User: How can a nanobody grip a surface where exposed valines lie among glutamates, lysines and an arginine? It has to cover nonpolar side chains without leaving nearby charges stranded. The target is an F5/8 type C domain protein from Bacteroides.

Target: MKKYTRTYTYQAAHVGNESNGTRWMAAVTDSSPYITVDLKEMRNVGECQFYFTKPTEGHTWRLEKSVDGKHWQACAEEKKLQARSPHVAVGIGEARYLRLHILRGDAGLWEWKIYE

Starting nanobody: QVQLQESGGGSVQAGGSLRLSCVASGSNFRLVYLDWYRQAPGKQRELVAGILLRGNTYYGDFVKGRFTISRDNAKNTVYLQMDSLKPEDTAVYYCAARVYRSPYDSDDYWGHGTQVTVSS

Predicted structure:
């Protein structure tokens, strides 16, 4: 089955600056920036795309999933400081919640697209 | 094992066009994305264009509409159509792929490169 039925776009409000448009940005003092998305129900997630605001600096990250928002399982990662846009995770599986930890790179995100 | 084979490089006068091809082959893998990079002598490798399995495309700022990436899903082949070529586009062009095999098992693969030379 190759059908996906939903795309989720998450755009968070700005933190601590003047900027045009909607984006998520971690506070400059945050040493462990992460963002959590609630899919509102259990879904079989096939792919995530991360559109970082400063893609040329490169990023490493870890993606976690959860059914209850309390117990988390790592399901994808980027270990190389890749300078590209978007970054992509595939094969995530059953989840209600997703959490992206930005380990290296500017913690700012234009868009997080999620496909079943 | 995944192998990437570039083709289509060569010499062309400024203002001309070239079409690069990259064929991914192997077994027990799923392409996540295919990218074109380039490297000129004395410079760092830089992203030219990329395409996701879903068809989303991405271009480096210097491309400015001159290049188009596309793919043939049936052949695991990605093309880079390069138009309005300039001498500064002279470089070795590399195909690179992100490959998924199973949860927590993804790798990057690189081709050997194809030379593009643009003379004024």
């Amino acid at each position: 089955m190759k059908k996906y039925t939903r795309t989720y776009t998450y755009q968070a409000a700005h933190v601590g600056n003047e900027s045009n448009g909607t984006r998520w940005m971690a506070a400059v003092t945050d040493s462990s920036p992460y963002i959590t998305v609630d899919l509102k129900e259990m879904r079989n997630v096939g792919e995530c795309q991360f559109y970082f605001t400063k893609p040329t600096e490169g990023h490493t990250w870890r993606l976690e999933k959860s059914v209850d928002g309390k117990h988390w399982q790592a399901c994808a990662e980027e270990k190389k400081l890749q300078a590209r846009s978007p970054h992509v995770a595939v094969g995530i599986g059953e989840a209600r919640y997703l959490r992206l930890h930005i380990l290296r790179g500017d913690a700012g995100l234009w868009e997080w697209k999620i496909y079943e | 094992q995944v192998q990437l084979q570039e083709s289509g490089g060569g010499s062309v006068q400024a203002g001309g066009s070239l079409r690069l091809s990259c064929v991914a082959s192997g077994s027990n893998f799923r392409l996540v994305y295919l990218d074109w990079y380039r490297q000129a002598p004395g410079k760092q490798r830089e992203l030219v264009a990329g395409i996701l399995l879903r068809g989303n495309t991405y271009y480096g700022d210097f491309v400015k509409g001159r290049f188009t990436i596309s793919r043939d899903n049936a052949k695991n082949t990605v093309y880079l159509q390069m138009d309005s070529l300039k001498p500064e586009d002279t470089a070795v062009y590399y195909c690179a792929a992100r490959v998924y095999r199973s949860p927590y098992d993804s790798d990057d693969y690189w081709g050997h490169g194809t030379q593009v030379t643009v003379s004024s």

Reply: The site consists of strands and adjoining loops. All structures and binding outcomes here are computed, and none is measured. Numbering runs sequentially along each chain, without an antibody scheme. Each step mutates the parent, meaning the best binder so far.

User: Which way does Arg98→Lys + Tyr100→Phe move binding?

Reply: In CDR3, Arg98 forms a salt bridge with target Glu78, and Tyr100 rests on target Val90. Predicted binding deteriorates, so the parent stays. Both replacements keep those contacts, which leaves the loss unexplained.

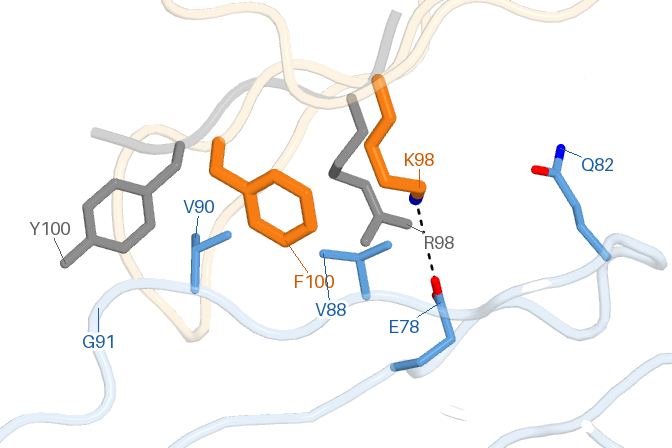
Arg98→Lys + Tyr100→Phe near target Glu78 and Val90, with old side chains gray, new ones orange and target residues blue. In every panel, a dashed line is a polar contact in that particular model; the discussion ignores those that don't recur across predictions.

User: Does Tyr104→Phe favour or disfavour binding?

Reply: Tyr104 lies against target Ala74. The mutation is predicted to favour binding and is carried forward. Phe104 spreads along target Ala74, Cys75, Ala76 and Glu77, probably because the ring settles more easily without a hydroxyl that needs water or a partner.

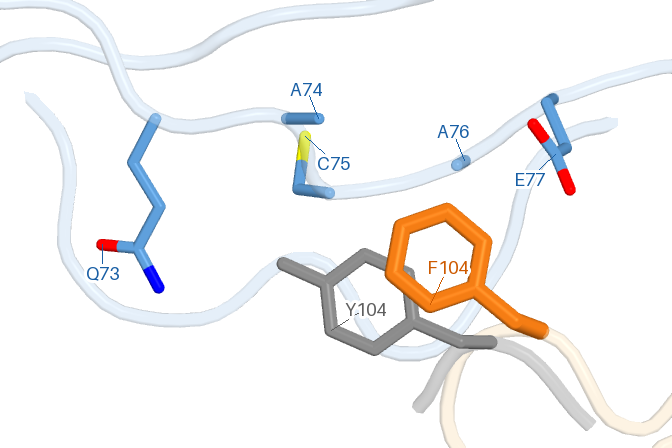
Tyr104→Phe beside target Ala74 through Glu77.

User: Should Arg54→Met + Tyr100→Arg bind worse than the parent, or not?

Reply: Arg54, in CDR2, pairs with target Glu47, leans on Tyr115 and hydrogen-bonds to the Glu116 backbone, while Tyr100 meets target Val90. The prediction is far worse, and the variant is dropped. Met54 keeps only Tyr115, Arg100 stays on Val90, and binder Asn56 gains a hydrogen bond to target Gln49. This step cannot apportion the blame.

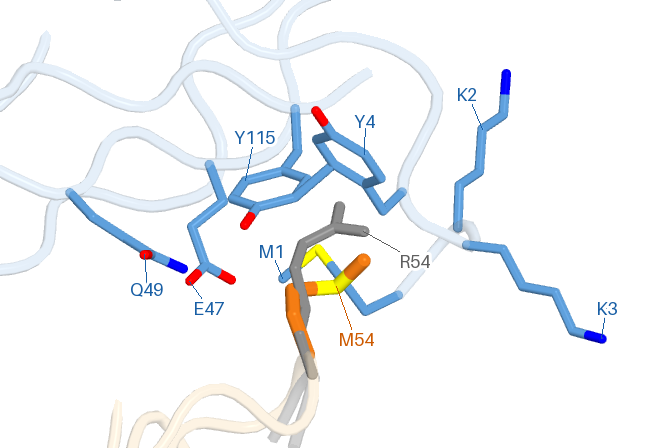
Arg54→Met near target Glu47 and Tyr115.

User: What is the direction for Tyr58→Phe + Arg98→Ala?

Reply: Tyr58 hydrogen-bonds to target Arg84 and lies along Arg84, Ser85 and Pro86; Arg98 pairs with target Glu78. Modelled binding deteriorates, so neither is kept. Phe58 shifts to target Pro55 and Ser85, Ala98 only grazes Arg84, and binder Tyr33 changes partners. Losing both polar links may let the interface slip.

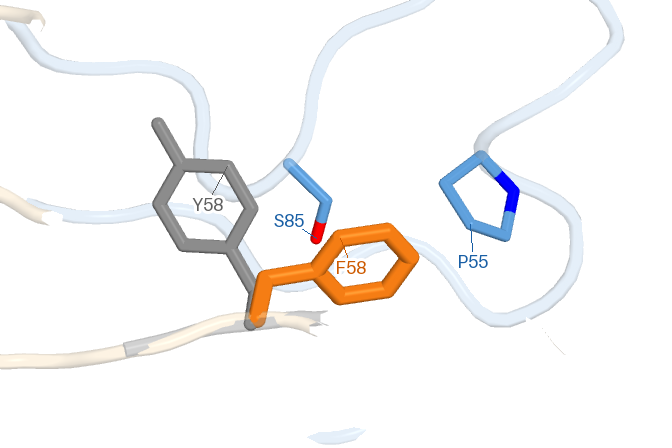
Tyr58→Phe near target Pro55 and Ser85, with the old binder laid onto the new pose.

User: Is Tyr100→Arg alone favourable or unfavourable?

Reply: Tyr100 touches target Val90. The prediction is neither, and the parent stands. Arg100 still meets Val90. New links from binder Asn56 to target Gln49 and binder Asp105 to target Lys79 may offset binder Val32 leaving Val90.

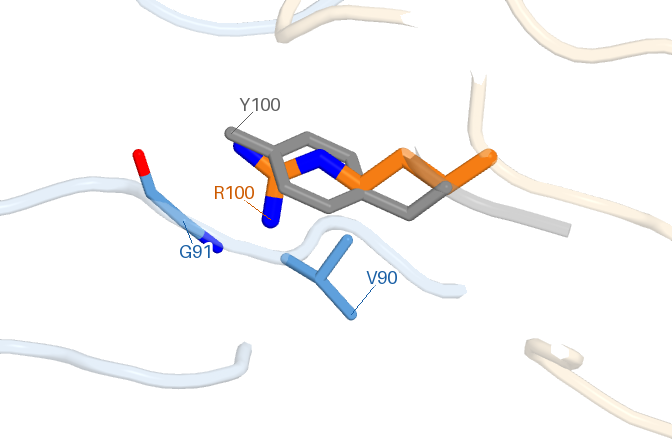
Tyr100→Arg beside target Val90 and Gly91.

User: How should Val32→Ile + Asp35→Asn + Arg54→Thr + Asp108→Glu compare with the parent?

Reply: Val32 covers target Val88 and Val90. Asp35 and Arg54 pair with target Arg84 and Glu47 respectively, and Asp108 hydrogen-bonds to target Gln82. The variant is expected to bind far worse and is discarded. No reliable binding arrangement emerges, perhaps partly because both charge pairs go at once.

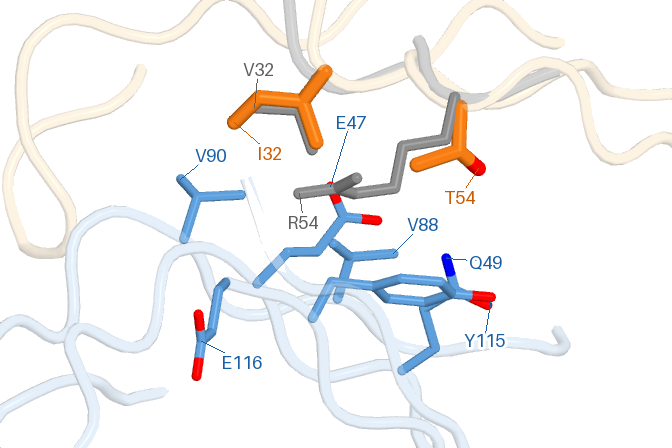
Arg54→Thr + Val32→Ile laid onto the parent's pose, near target Glu47, Val88 and Val90.

User: Where does Leu52→Phe + Tyr58→Phe take binding?

Reply: Leu52 nestles against target Gln49, Pro86 and Val88, and Tyr58 lines the target's Arg84 loop. Computed binding deteriorates sharply, so the parent remains. Phe52 retains only Val88 and Phe58 only Ser85, although CDR3 gains backbone hydrogen bonds. A ring may be too bulky for leucine's place.

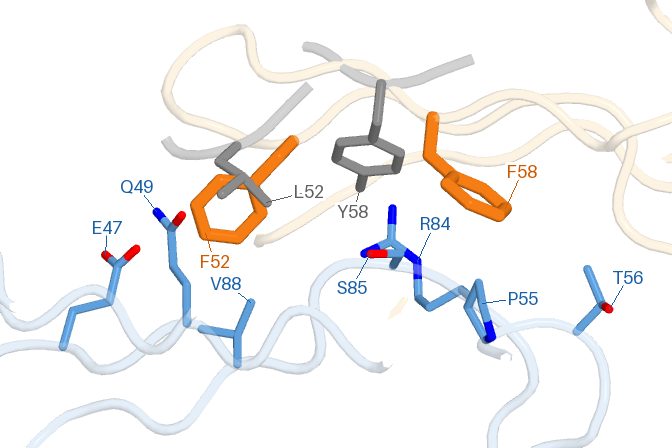
Leu52→Phe + Tyr58→Phe near target Gln49, Ser85 and Val88.

User: Does Val32→Ile + Leu52→Gln + Asn56→Arg + Arg98→Trp help or hinder?

Reply: Val32 and Leu52 share target Val88, Asn56 brushes target Gln49, Tyr51, Lys113 and Tyr115, and Arg98 pairs with target Glu78. The set is predicted to disfavour binding heavily and is dropped. The binder cannot be placed with confidence; added bulk, lost nonpolar contact and lost charge pairing are all plausible causes.

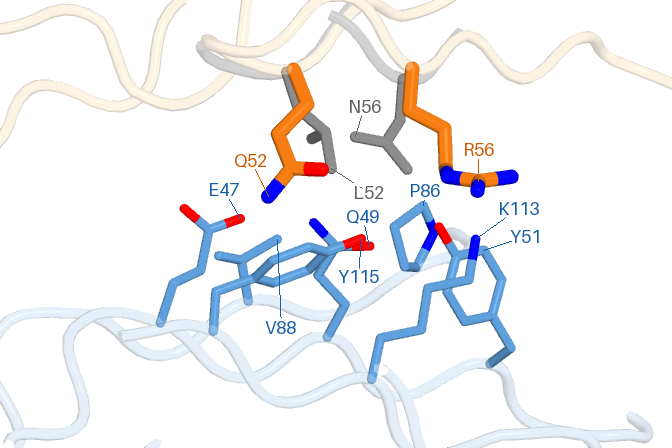
Leu52→Gln + Asn56→Arg laid onto the parent's pose, near target Gln49, Val88 and Lys113.

User: Should Arg54→Met alone bind worse than the parent, or not?

Reply: Arg54 engages target Glu47, Tyr115 and Glu116. Expected binding is about the same, and the parent stays. Met54 keeps Tyr115, while binder Asn56 bonds to target Gln49, possibly compensating. Thus Arg54→Met and Tyr100→Arg are each tolerated, yet costly together.

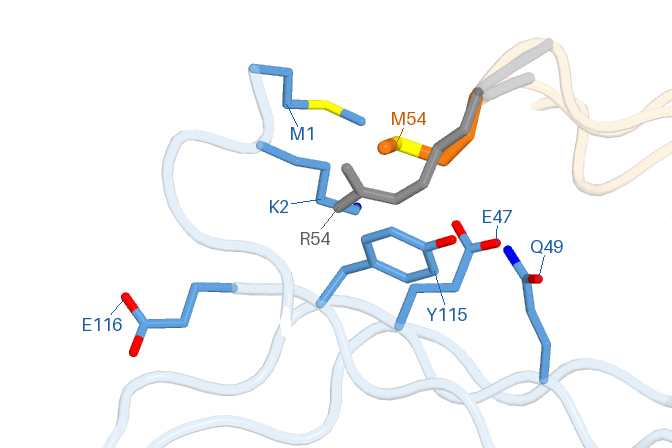
Arg54→Met beside target Glu47, Tyr115 and Glu116.

User: Does Arg30→Ile + Leu34→Met shift binding either way?

Reply: In CDR1, Arg30 touches target Val90, while Leu34 has no lasting target partner. No directional change is predicted, and neither is adopted. Neither replacement holds a target contact, suggesting that Arg30 contributes little.

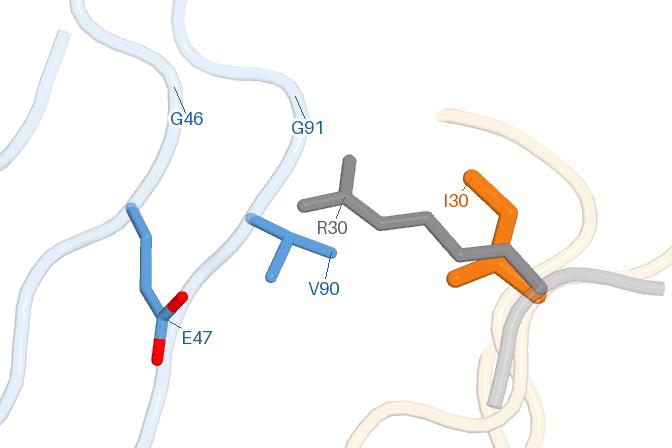
Arg30→Ile near target Val90 and Gly91.

User: Does Arg54→Met + Tyr58→Phe favour or disfavour binding?

Reply: The old side chains make polar links to target Glu47 and Arg84 respectively. The pair is computed to do neither, leaving the parent in place. Met54 rests against target Glu47 and Tyr115, and Phe58 against target Tyr51 and Pro86. Packing may substitute for the lost bonds.

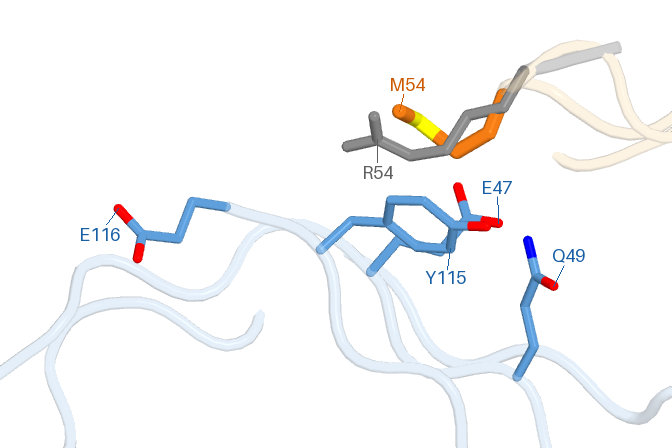
Arg54→Met near target Glu47, Gln49 and Tyr115.

User: Should Arg30→Ile + Arg98→Asp bind better or worse than the parent?

Reply: Arg30 meets target Val90, and Arg98 pairs with target Glu78. It is predicted to bind far worse and is rejected. There is no dependable pose, but an aspartate near Glu78 would probably be repelled, and Ile30 is tolerated in its earlier pairing.

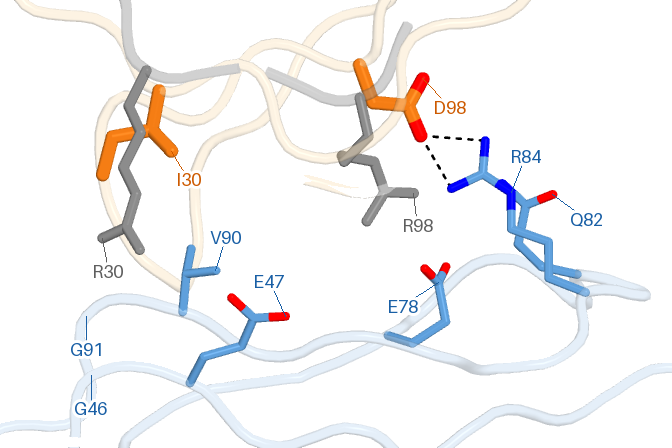
Arg98→Asp + Arg30→Ile with target Glu78, Arg84 and Val90.

User: Which way does Tyr33→Ile + Leu34→Phe move binding?

Reply: Tyr33 hydrogen-bonds to target Gln82 and contacts Arg84 and Val88; Leu34 has no stable target contact. Predicted binding improves, making this the parent. Ile33 keeps Val88, and Phe34 remains without a target partner. Binder Asn56 gains hydrogen bonds to target Gln49 and Tyr115, and binder Pro103 reaches target Ala76, though binder Val32 leaves both valines. The pair may reseat the neighbouring loops.

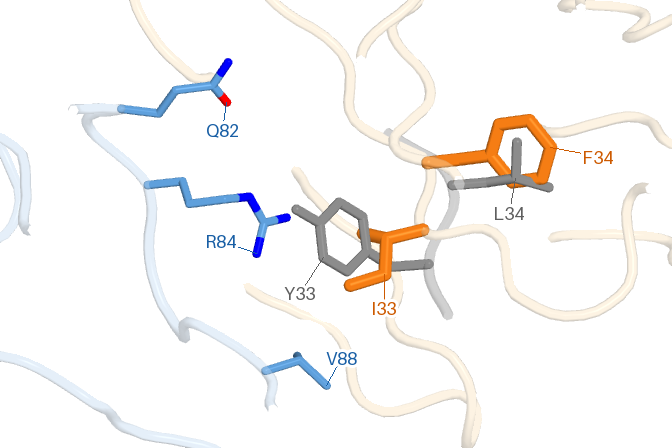
Tyr33→Ile + Leu34→Phe near target Gln82, Arg84 and Val88.

User: Is Arg30→Ile + Leu31→Val + Tyr58→Phe + Tyr100→Arg favourable or unfavourable?

Reply: Here Arg30 and Leu31 lack lasting target contacts, Tyr58 touches target Ser85 and Pro86, and Tyr100 touches target Val90. The set is modelled to favour binding and becomes the parent. Ile30 and Val31 stay unengaged, while Phe58 meets target Tyr51 and Pro86. Arg100 keeps Val90, hydrogen-bonds to the backbone of target Glu77 and Val88, and takes over the Glu78 salt bridge from binder Arg98. That network may explain the gain, but it seems to need this setting, since Tyr100→Arg alone is neutral in the earlier parent.

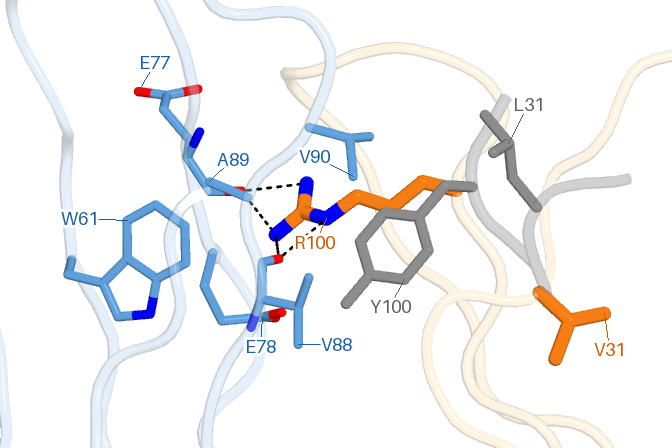
Tyr100→Arg + Leu31→Val with target Glu77, Glu78, Val88 and Val90.

User: How should Asn56→Tyr + Arg100→Tyr + Phe104→Val + Ser106→Lys compare with that parent?

Reply: Asn56 bonds to target Gln49 and Tyr115, Arg100 and Ser106 both engage target Glu78, and Phe104 covers target Ala74 through Glu77. Expected binding is far worse, so the parent holds. No trustworthy pose results, plausibly because so many fitted side chains change together.

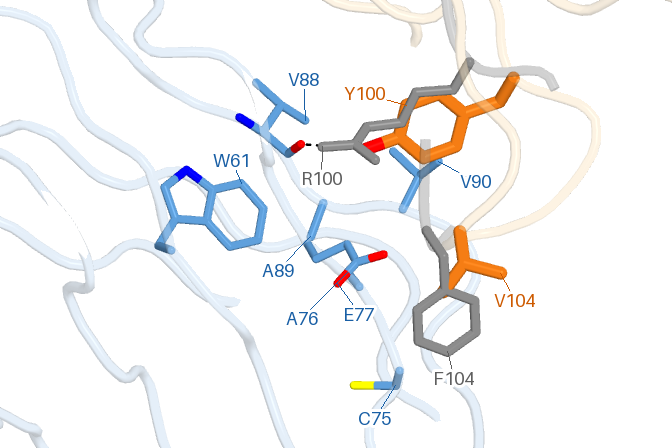
Arg100→Tyr + Phe104→Val near target Ala76, Glu77 and Val90.

User: What is the direction for Arg100→Tyr + Asp107→Arg?

Reply: Arg100 holds its network around target Glu78, and Asp107 pairs with target Lys80. Computed binding deteriorates, and the pair is dropped. Tyr100 retains only target Val90, and Arg107 finds no steady partner. The lost charge pairing is the likely cause.

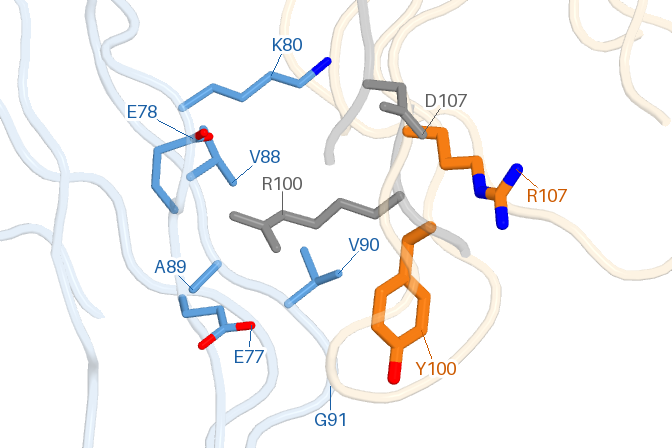
Arg100→Tyr + Asp107→Arg near target Glu78, Lys80 and Val90.

User: Does Arg54→His + Arg100→Ser favour or disfavour binding?

Reply: These arginines pair with target Glu47 and Glu78 respectively. The mutations are predicted to disfavour binding strongly and are not kept. His54 hydrogen-bonds to Glu47 and still touches target Tyr115, but Ser100 scarcely reaches target Val90. Binder Arg98 regains Glu78, apparently too little to replace a network that serine cannot span.

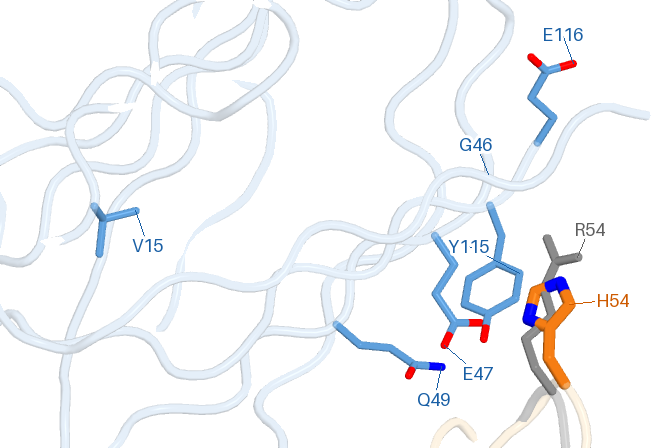
Arg54→His beside target Glu47 and Tyr115.

User: Should Leu53→Lys + Asp108→Glu bind worse than the parent, or not?

Reply: Leu53 skims target Glu47 and Val90, and Asp108 hydrogen-bonds to target Gln82. Predicted binding is about the same, so the parent stays. Lys53 only brushes Glu47 and Glu108 loses Gln82, suggesting that both positions are peripheral.

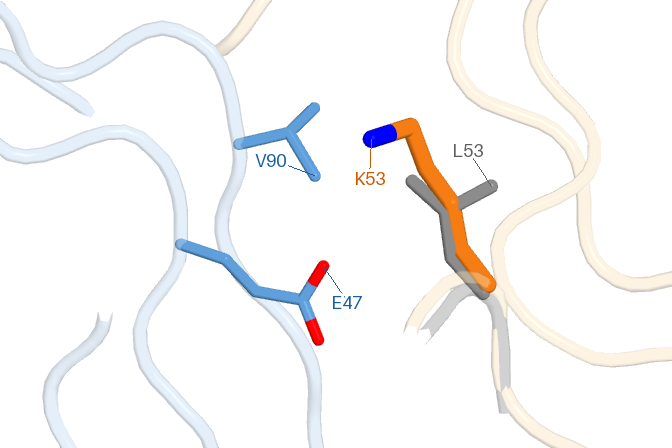
Leu53→Lys near target Glu47 and Val90.

User: Which design comes out best overall?

Reply: It carries Arg30→Ile + Leu31→Val + Tyr33→Ile + Leu34→Phe + Tyr58→Phe + Tyr100→Arg + Tyr104→Phe. It is predicted to bind far better than the start, with a confidently modelled interface.

Final nanobody: QVQLQESGGGSVQAGGSLRLSCVASGSNFIVVIFDWYRQAPGKQRELVAGILLRGNTFYGDFVKGRFTISRDNAKNTVYLQMDSLKPEDTAVYYCAARVRRSPFDSDDYWGHGTQVTVSS

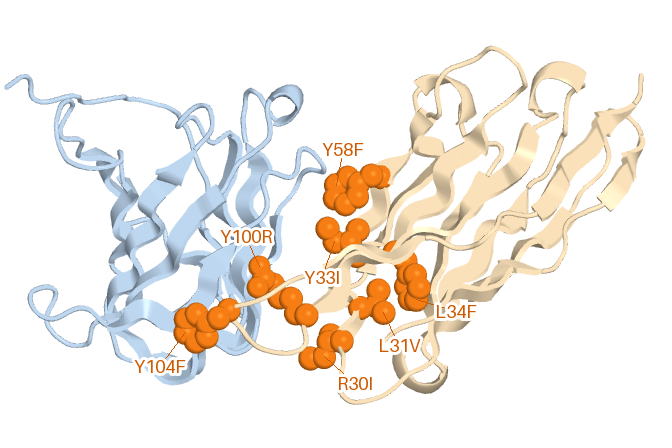
The final complex, with the target pale blue, the binder pale orange and side chains that differ from the start as orange spheres.

User: What does this target want from a binder?

Reply: The predictions favour nonpolar packing bordered by matched charges. Binder Val32 and Ile33 cover target Val88, Leu52 and Phe58 meet target Pro86, and Phe104 lies along target Ala74 through Glu77. Only Phe104 has its benefit isolated by a single mutation.

Among polar contacts, they favour binder Arg100 reaching target Glu78 and nearby backbone, binder Asp35 and Asp107 facing target Arg84 and Lys80, and binder Asn56 bonding to target Gln49 and Tyr115. Binder Arg54 pairs with target Glu47, though methionine can serve in some settings.

They argue against an acid at binder position 98, an aromatic or polar replacement at 52, a short side chain at 100, and removing several salt bridges together. Those warnings rest on combined mutations, and a side chain's predicted value can change with its neighbours.